# Mutating a minibinder against a bacterial guanylate kinase

A binder at this site had to cover mixed chemistry: loops with exposed backbone groups, and helices where charged side chains sat beside nonpolar ones. Covering a polar group costs it its water, so each contact has a price as well as a return. The target was guanylate kinase from Lactobacillaceae, and the binder was a 70-residue protein with two helices joined by a loop. All structures and changes in binding described here were predicted, and none was measured.

Target sequence: MVEKQLLVITGATGSGKTTVSHWLTEMYQIPQVVTHTTRPKRHNEVDGVDYYFETESSLAQKHLIESVTYSGYHYGSSHEALELAWAKSPLISLVVDTKGAQTYLETFGKQVTVLFLTVSEATALISRLEKRNDSPEAIQKRLASAEFKRDLMVSGPLHDQAQIIVNDDWQETQKTLTTIIEQLRQ

Starting binder: MTPEEARELIEIAERQIANIEAQMEFMAKAKAKGFGEPGYGELEREEEFKRAALKVLRKLLKELKEFLRQ

This is the structural model for those sequences.
């Protein structure tokens, strides 16, 4: 019997987390875990696909593994959603922030593989320009955000246990991911 | 900024523009295959970020090349 496994994908905004998650689904049929939010659904979103769109009451009935409040709305992932995804495949994926990734490592141990997507050359270049006060205003706002700064560096348990993905060459990223998936399916 | 620093930055900008374009091409093909796939709304947010980054990098590339022509 194949043991249930979870790929946890994390890293800075703009590092390619969603692109990698979608690539895994397209190439390897790895289901993505659907997470929960109390944010109202947008017209281009689908309940049960983009998120489970919850009320405060329905969210309270879930068994959350990790959660965060952002812009007045709750976000989180649940045991129920993991089991729904594992019903489709023994290997599933989840996109979370770095704090959520650490919680998953602590909670699930050997069942979890963390992929940490690093800060790109583009971001490093733009950051150097900010120090020289030469960067455009729009990028300065993104680089100054607390969210971006939080996810710049792998630290603590993630530094020692995460598989680091450099996503500066899409073809090389795909090769690296292929190797990781093939090793996990052995 | 020295001319050598500008040349280095041009090389980085060109590589990253190509990388972002390759990822966006993959994302566009993936979107065309499936409405309502998991993470579709987050995929659009990532595309918006990538488009903004491309605009910044292309503008930077133009400015760096002009600097080297002076």

Each step mutated the working design, the best so far, and was compared with it.

## Step 1. L9M + R15E + N19M

L9M + R15E + N19M, all in the first helix, was predicted to weaken binding greatly. No reliable bound structure emerged. Binder L9 had rested against target L125, R15 had formed a salt bridge with target E121, and N19 had hydrogen-bonded to the backbone of target N167, D168 and W170. Glutamate would face a like charge and methionine could not replace those bonds, but the effects could not be separated. The starting design was kept.

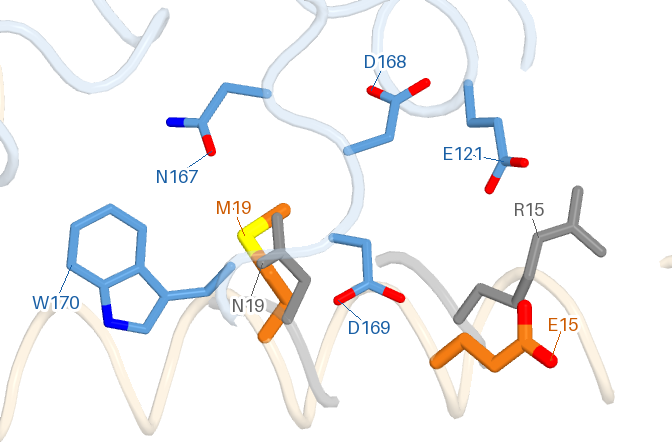
N19M and R15E with target E121, N167, D168, D169 and W170, with old side chains in gray, new ones in orange and target residues in blue. The close-ups each come from a single predicted structure, whose polar contacts are dashed; the discussion ignores those that don't recur across predictions.

## Step 2. K59E

K59E, in the second helix, left predicted binding about the same and was not adopted. The lysine had no consistent partner, whereas the glutamate formed a salt bridge with target R142, as did binder E63. Exposed ion pairs often barely repay the cost of shedding water, which may explain the lack of gain.

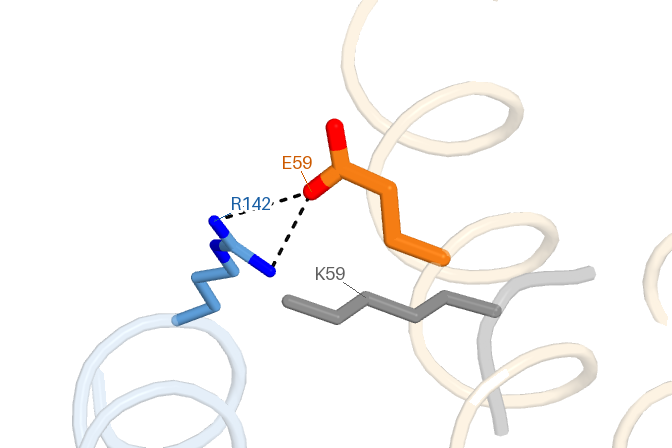
K59E with target R142.

## Step 3. E37Q + P38Y + E46T

E37Q + P38Y + E46T was computed to be unfavorable and was dropped. In the binder's loop, Q37 removed a negative charge near target E26, and Y38 lay against target Y51 where proline had met Q32 and V49. In the second helix, E46 had hydrogen-bonded to the side chains and backbone of target T18 and T19, while threonine made no lasting contact. The binder also moved. Losing those bonds plausibly outweighed any relief of repulsion, though no mutation was isolated.

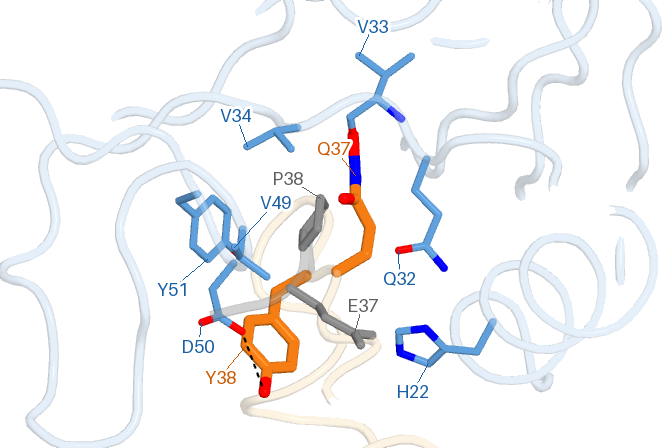
P38Y and E37Q with target H22, Q32, V33, V34, V49, D50 and Y51, the old binder overlaid on the new pose.

## Step 4. A30P + E44D + E46W

A30P + E44D + E46W was predicted to weaken binding and was set aside. Binder position 30 lost its faint contact with target H22 and E26, D44 lacked the glutamate's hydrogen bond to target N44, and W46 only grazed target T18 and T19 as the binder resettled. Proline also tends to disrupt a helix, so several causes were possible.

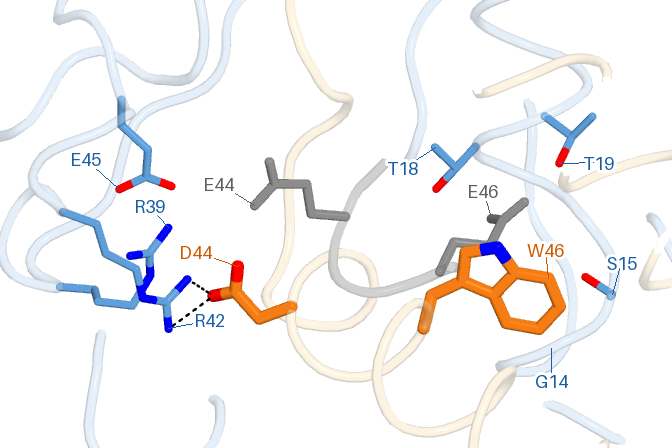
E46W and E44D with target G14, S15, T18, T19, R39, R42 and E45.

## Step 5. N19I

On its own, N19I was computed to be strongly unfavorable and was rejected. The complex could no longer be modelled with confidence. Isoleucine has no polar group to offer the backbone of target N167, D168 and W170. Together with the methionine in step 1, this suggested that the first helix depended on the asparagine's amide for its placement.

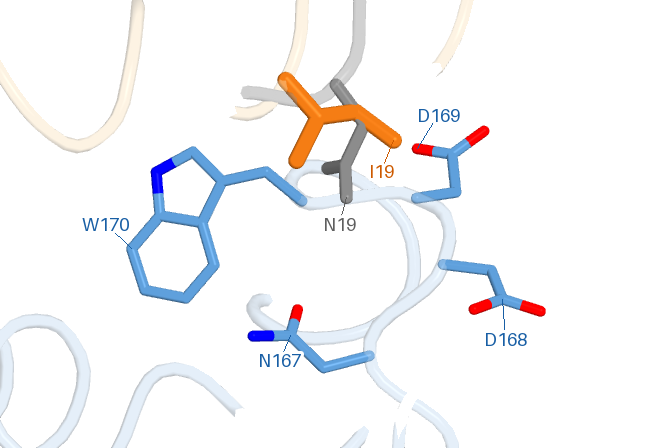
N19I with target N167, D168, D169 and W170.

## Step 6. E46S

E46S was predicted to weaken binding sharply and was not kept. Serine only brushed target T18, the hydrogen bonds to T18 and T19 disappeared, and the binder's loop lost its bonds to target D50 in an altered pose. This target segment normally cradles nucleotide phosphates, so a carboxylate probably suited it in a way that serine, threonine and tryptophan could not. The contacts did not explain why serine alone fared worse than the combinations in steps 3 and 4.

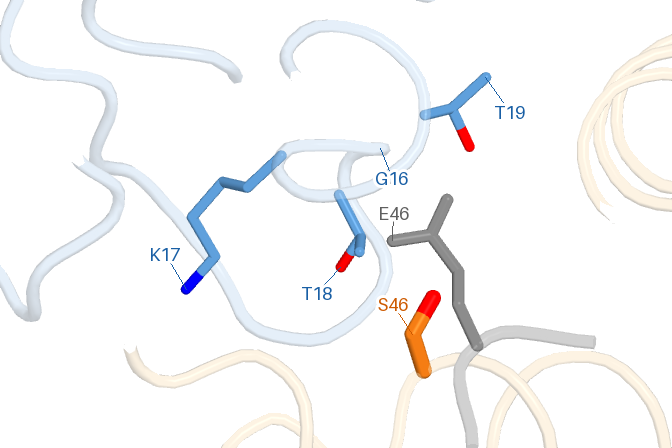
E46S with target G16, K17, T18 and T19.

## Step 7. L9V

The smaller side chain of L9V was computed to be unfavorable, so leucine stayed. It had leaned on target L125, whereas valine made only glancing contact with target Q140 and L143. Binder Q16 also lost its hydrogen bond to target E121 and its contact with A122. Valine's shorter reach and poorer helix propensity may both have mattered.

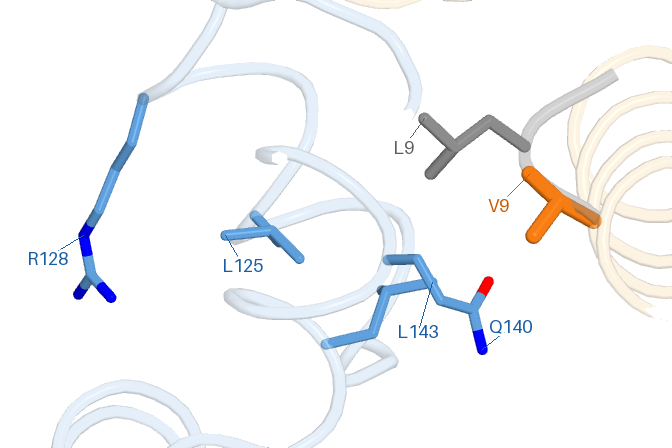
L9V with target L125, R128, Q140 and L143.

## Step 8. Q23K

Predicted binding was essentially unchanged by Q23K, which was not carried forward. In the first helix, glutamine had hydrogen-bonded to target N167 and lain against W170. Lysine kept the W170 contact, bonded to the N167 backbone and reached target T19 as the binder repositioned. Either long hydrogen-bond donor apparently served.

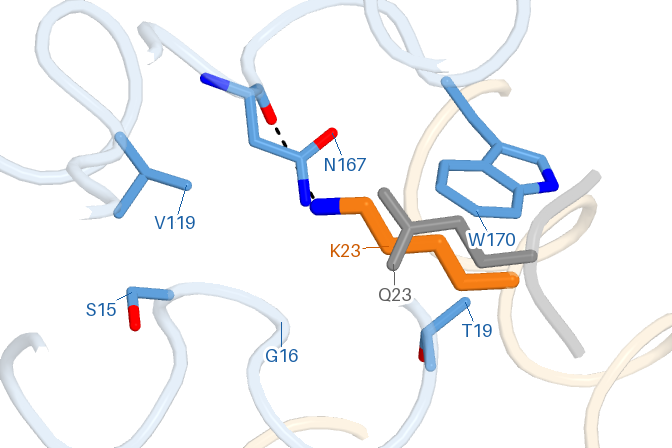
Q23K with target S15, G16, T19, V119, N167 and W170.

## Step 9. K50F

K50F was predicted to strengthen binding and became the working design. This second-helix lysine had scarcely reached target G16 and T19, whereas phenylalanine settled against target G14. Glycine leaves its backbone open to a flat ring, a plausible source of the gain. The whole binder also adjusted: its F35 met target H22 and its M27 met T18, while its F26 left target T19 and W170.

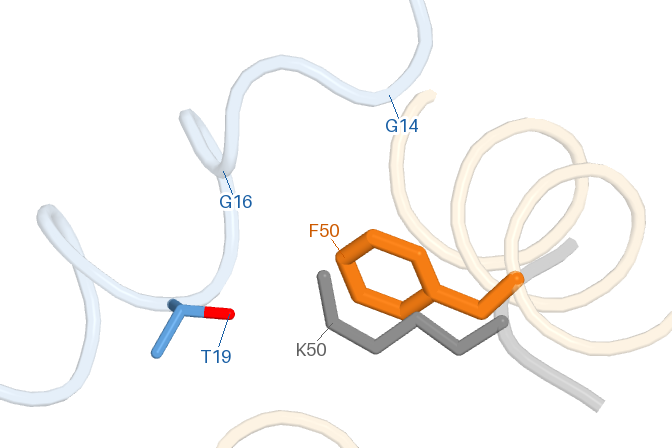
K50F with target G14, G16 and T19.

## Step 10. P38Y + F49L + L60R

P38Y + F49L + L60R was computed to be highly unfavorable and was discarded. It gave no trustworthy pose. In the working design, binder P38 sat against target T18, S21 and V95, F49 covered target T13 and G14, and L60 touched target L129. A bulkier loop residue, a lost ring and a charge beside a leucine could each have contributed.

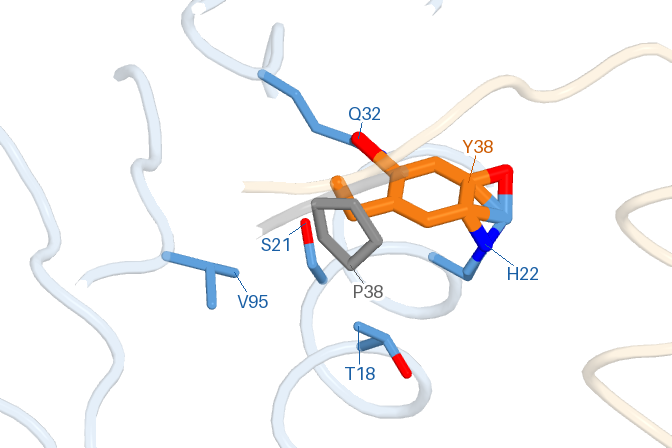
P38Y with target T18, S21, H22, Q32 and V95.

## Step 11. P38W

P38W was predicted to weaken binding severely, and proline was retained. Tryptophan lay against target H22 and Q32, giving up the proline's contacts with T18, S21 and V95, including a backbone hydrogen bond to V95. Binder G36 and Y40 lost hydrogen bonds to target H22 and S77. The loop seemed to need a compact, rigid residue here, consistent with the tyrosine combinations in steps 3 and 10.

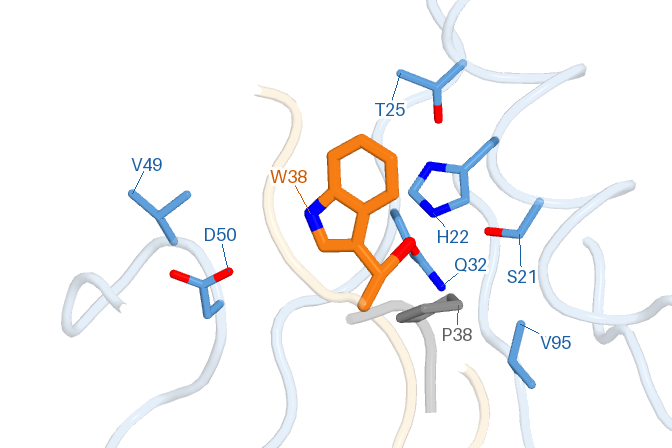
P38W with target S21, H22, T25, Q32, V49, D50 and V95.

## Step 12. Q16I

Q16I was computed to be favorable and joined K50F in the working design. Glutamine had touched target A122 and hydrogen-bonded to the D168 backbone. Isoleucine gave up that bond but nestled against target E121, A122 and L125, suggesting that this patch preferred nonpolar cover. As the binder shifted, its E5 and E8 formed salt bridges with target R132 and R128, which may also have helped.

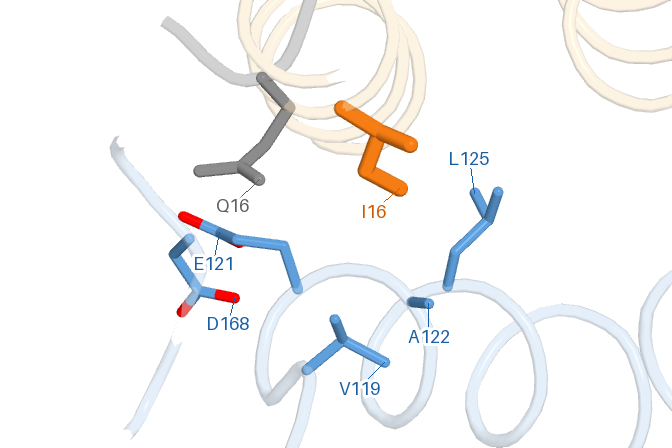
Q16I with target V119, E121, A122, L125 and D168.

## Step 13. K33V + G36L + G39A

K33V + G36L + G39A was predicted to weaken binding and was abandoned. Valine removed the first helix's salt bridge to target E26. In the binder's loop, G36 had made a backbone hydrogen bond to target H22, and G39 had done so to T35 and D50. Leucine and alanine merely touched H22 and D50, respectively. Glycine's conformational freedom may have enabled those bonds, but the lost charge pair was an equally possible cause.

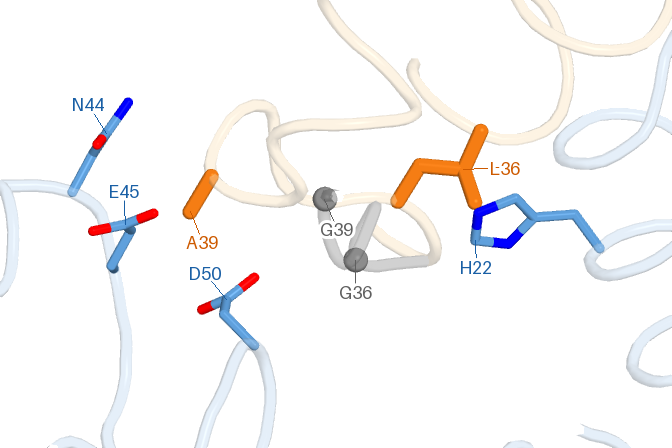
G36L and G39A with target H22, N44, E45 and D50, the old binder superimposed on the new pose.

## Step 14. I12L + A30M + L43M

I12L + A30M + L43M was computed to be favorable, and all three entered the working design. Binder L12 kept contact with target E121 and L125 and traded R128 for A124. M30 reached target H22 and E26, where alanine had lacked a stable partner. In the second helix, M43 lay on target T18, whereas leucine had met S71 and Y73. Flexible nonpolar chains may have filled the interface better, though no single mutation could be credited.

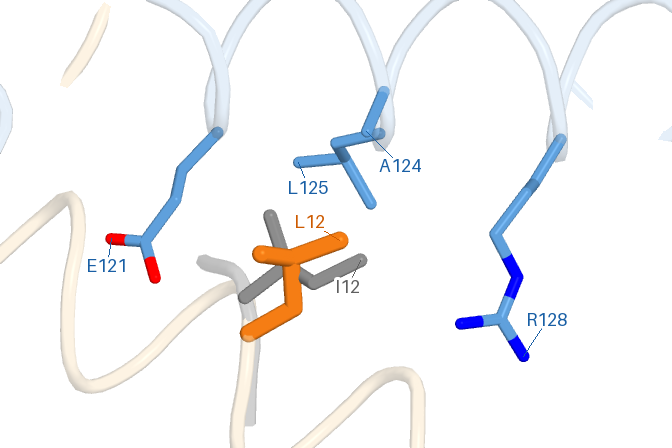
I12L with target E121, A124, L125 and R128.

## Step 15. M43Y

M43Y made little difference to predicted binding, so methionine remained. Tyrosine kept the contact with target T18 and added H22, but binder M27 and P38 both lost touch with H22. The ring appeared to redistribute contact around the histidine without improving it.

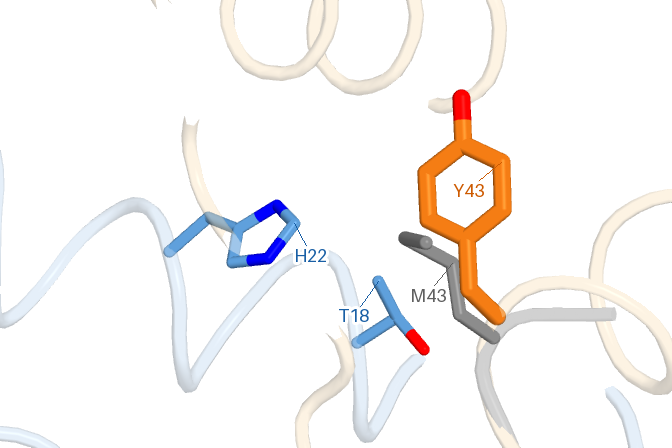
M43Y with target T18 and H22.

## Step 16. E42R

The charge reversal E42R was computed to be roughly neutral and was not adopted. At the start of the second helix, glutamate had paired with target K17 and touched V95. Arginine instead formed salt bridges with target E66 and D97 and touched V68. With both kinds of charge within reach, one pairing apparently compensated for the other.

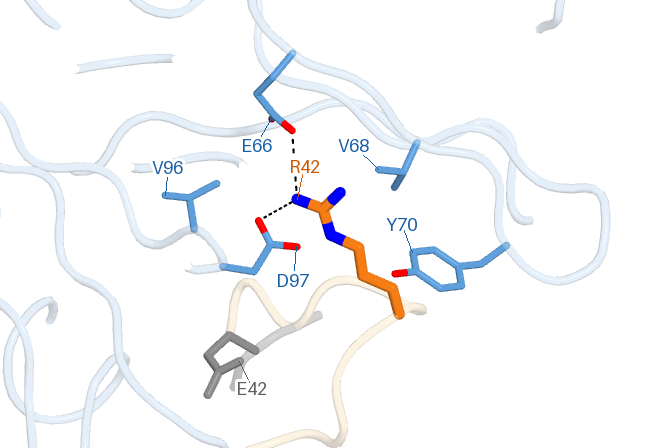
E42R with target E66, V68, Y70, V96 and D97, the old binder overlaid on the new pose.

## The final design and the target's preferences

The best design came from step 14 and carried I12L + Q16I + A30M + L43M + K50F. It was predicted to bind far more strongly than the starting design, with a confidently modelled interface.

Final binder: MTPEEARELIELAERIIANIEAQMEFMAKMKAKGFGEPGYGEMEREEEFFRAALKVLRKLLKELKEFLRQ

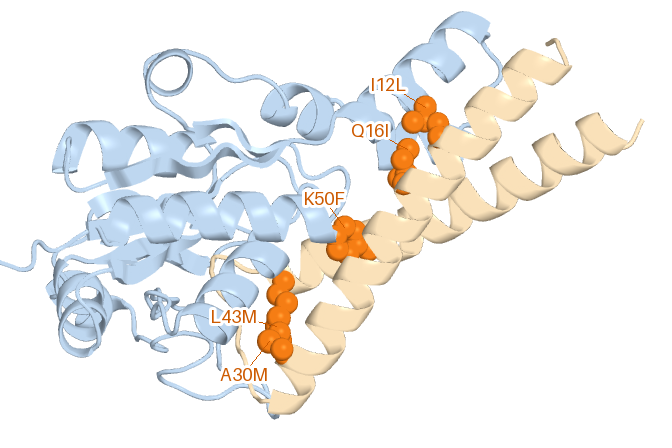
The whole final complex, with the target in pale blue, the binder in pale orange and side chains that differ from the start as orange spheres.

The predictions favored keeping two polar anchors on the binder: the N19 amide at the backbone of target N167, D168 and W170, and the E46 carboxylate at target G16 to T19. In the binder's loop they favored compact P38 and, less certainly, glycines at 36 and 39.

Around these anchors, they favored nonpolar side chains: leucine over valine at binder position 9, isoleucine at 16 against target A122 and L125, and phenylalanine at 50 over target G14. Binder L12, M30 and M43 were supported only as a group. Binder F26 on target H22, W23 and W170, and Y40 near target Y75, contributed broad modelled contacts but were never varied.

Lysine at binder position 23, arginine at 42, tyrosine at 43 and glutamate at 59 were tolerated without predicted gain. The predictions argued most strongly against a nonpolar residue at 19, loss of the carboxylate at 46 and a large aromatic ring at 38.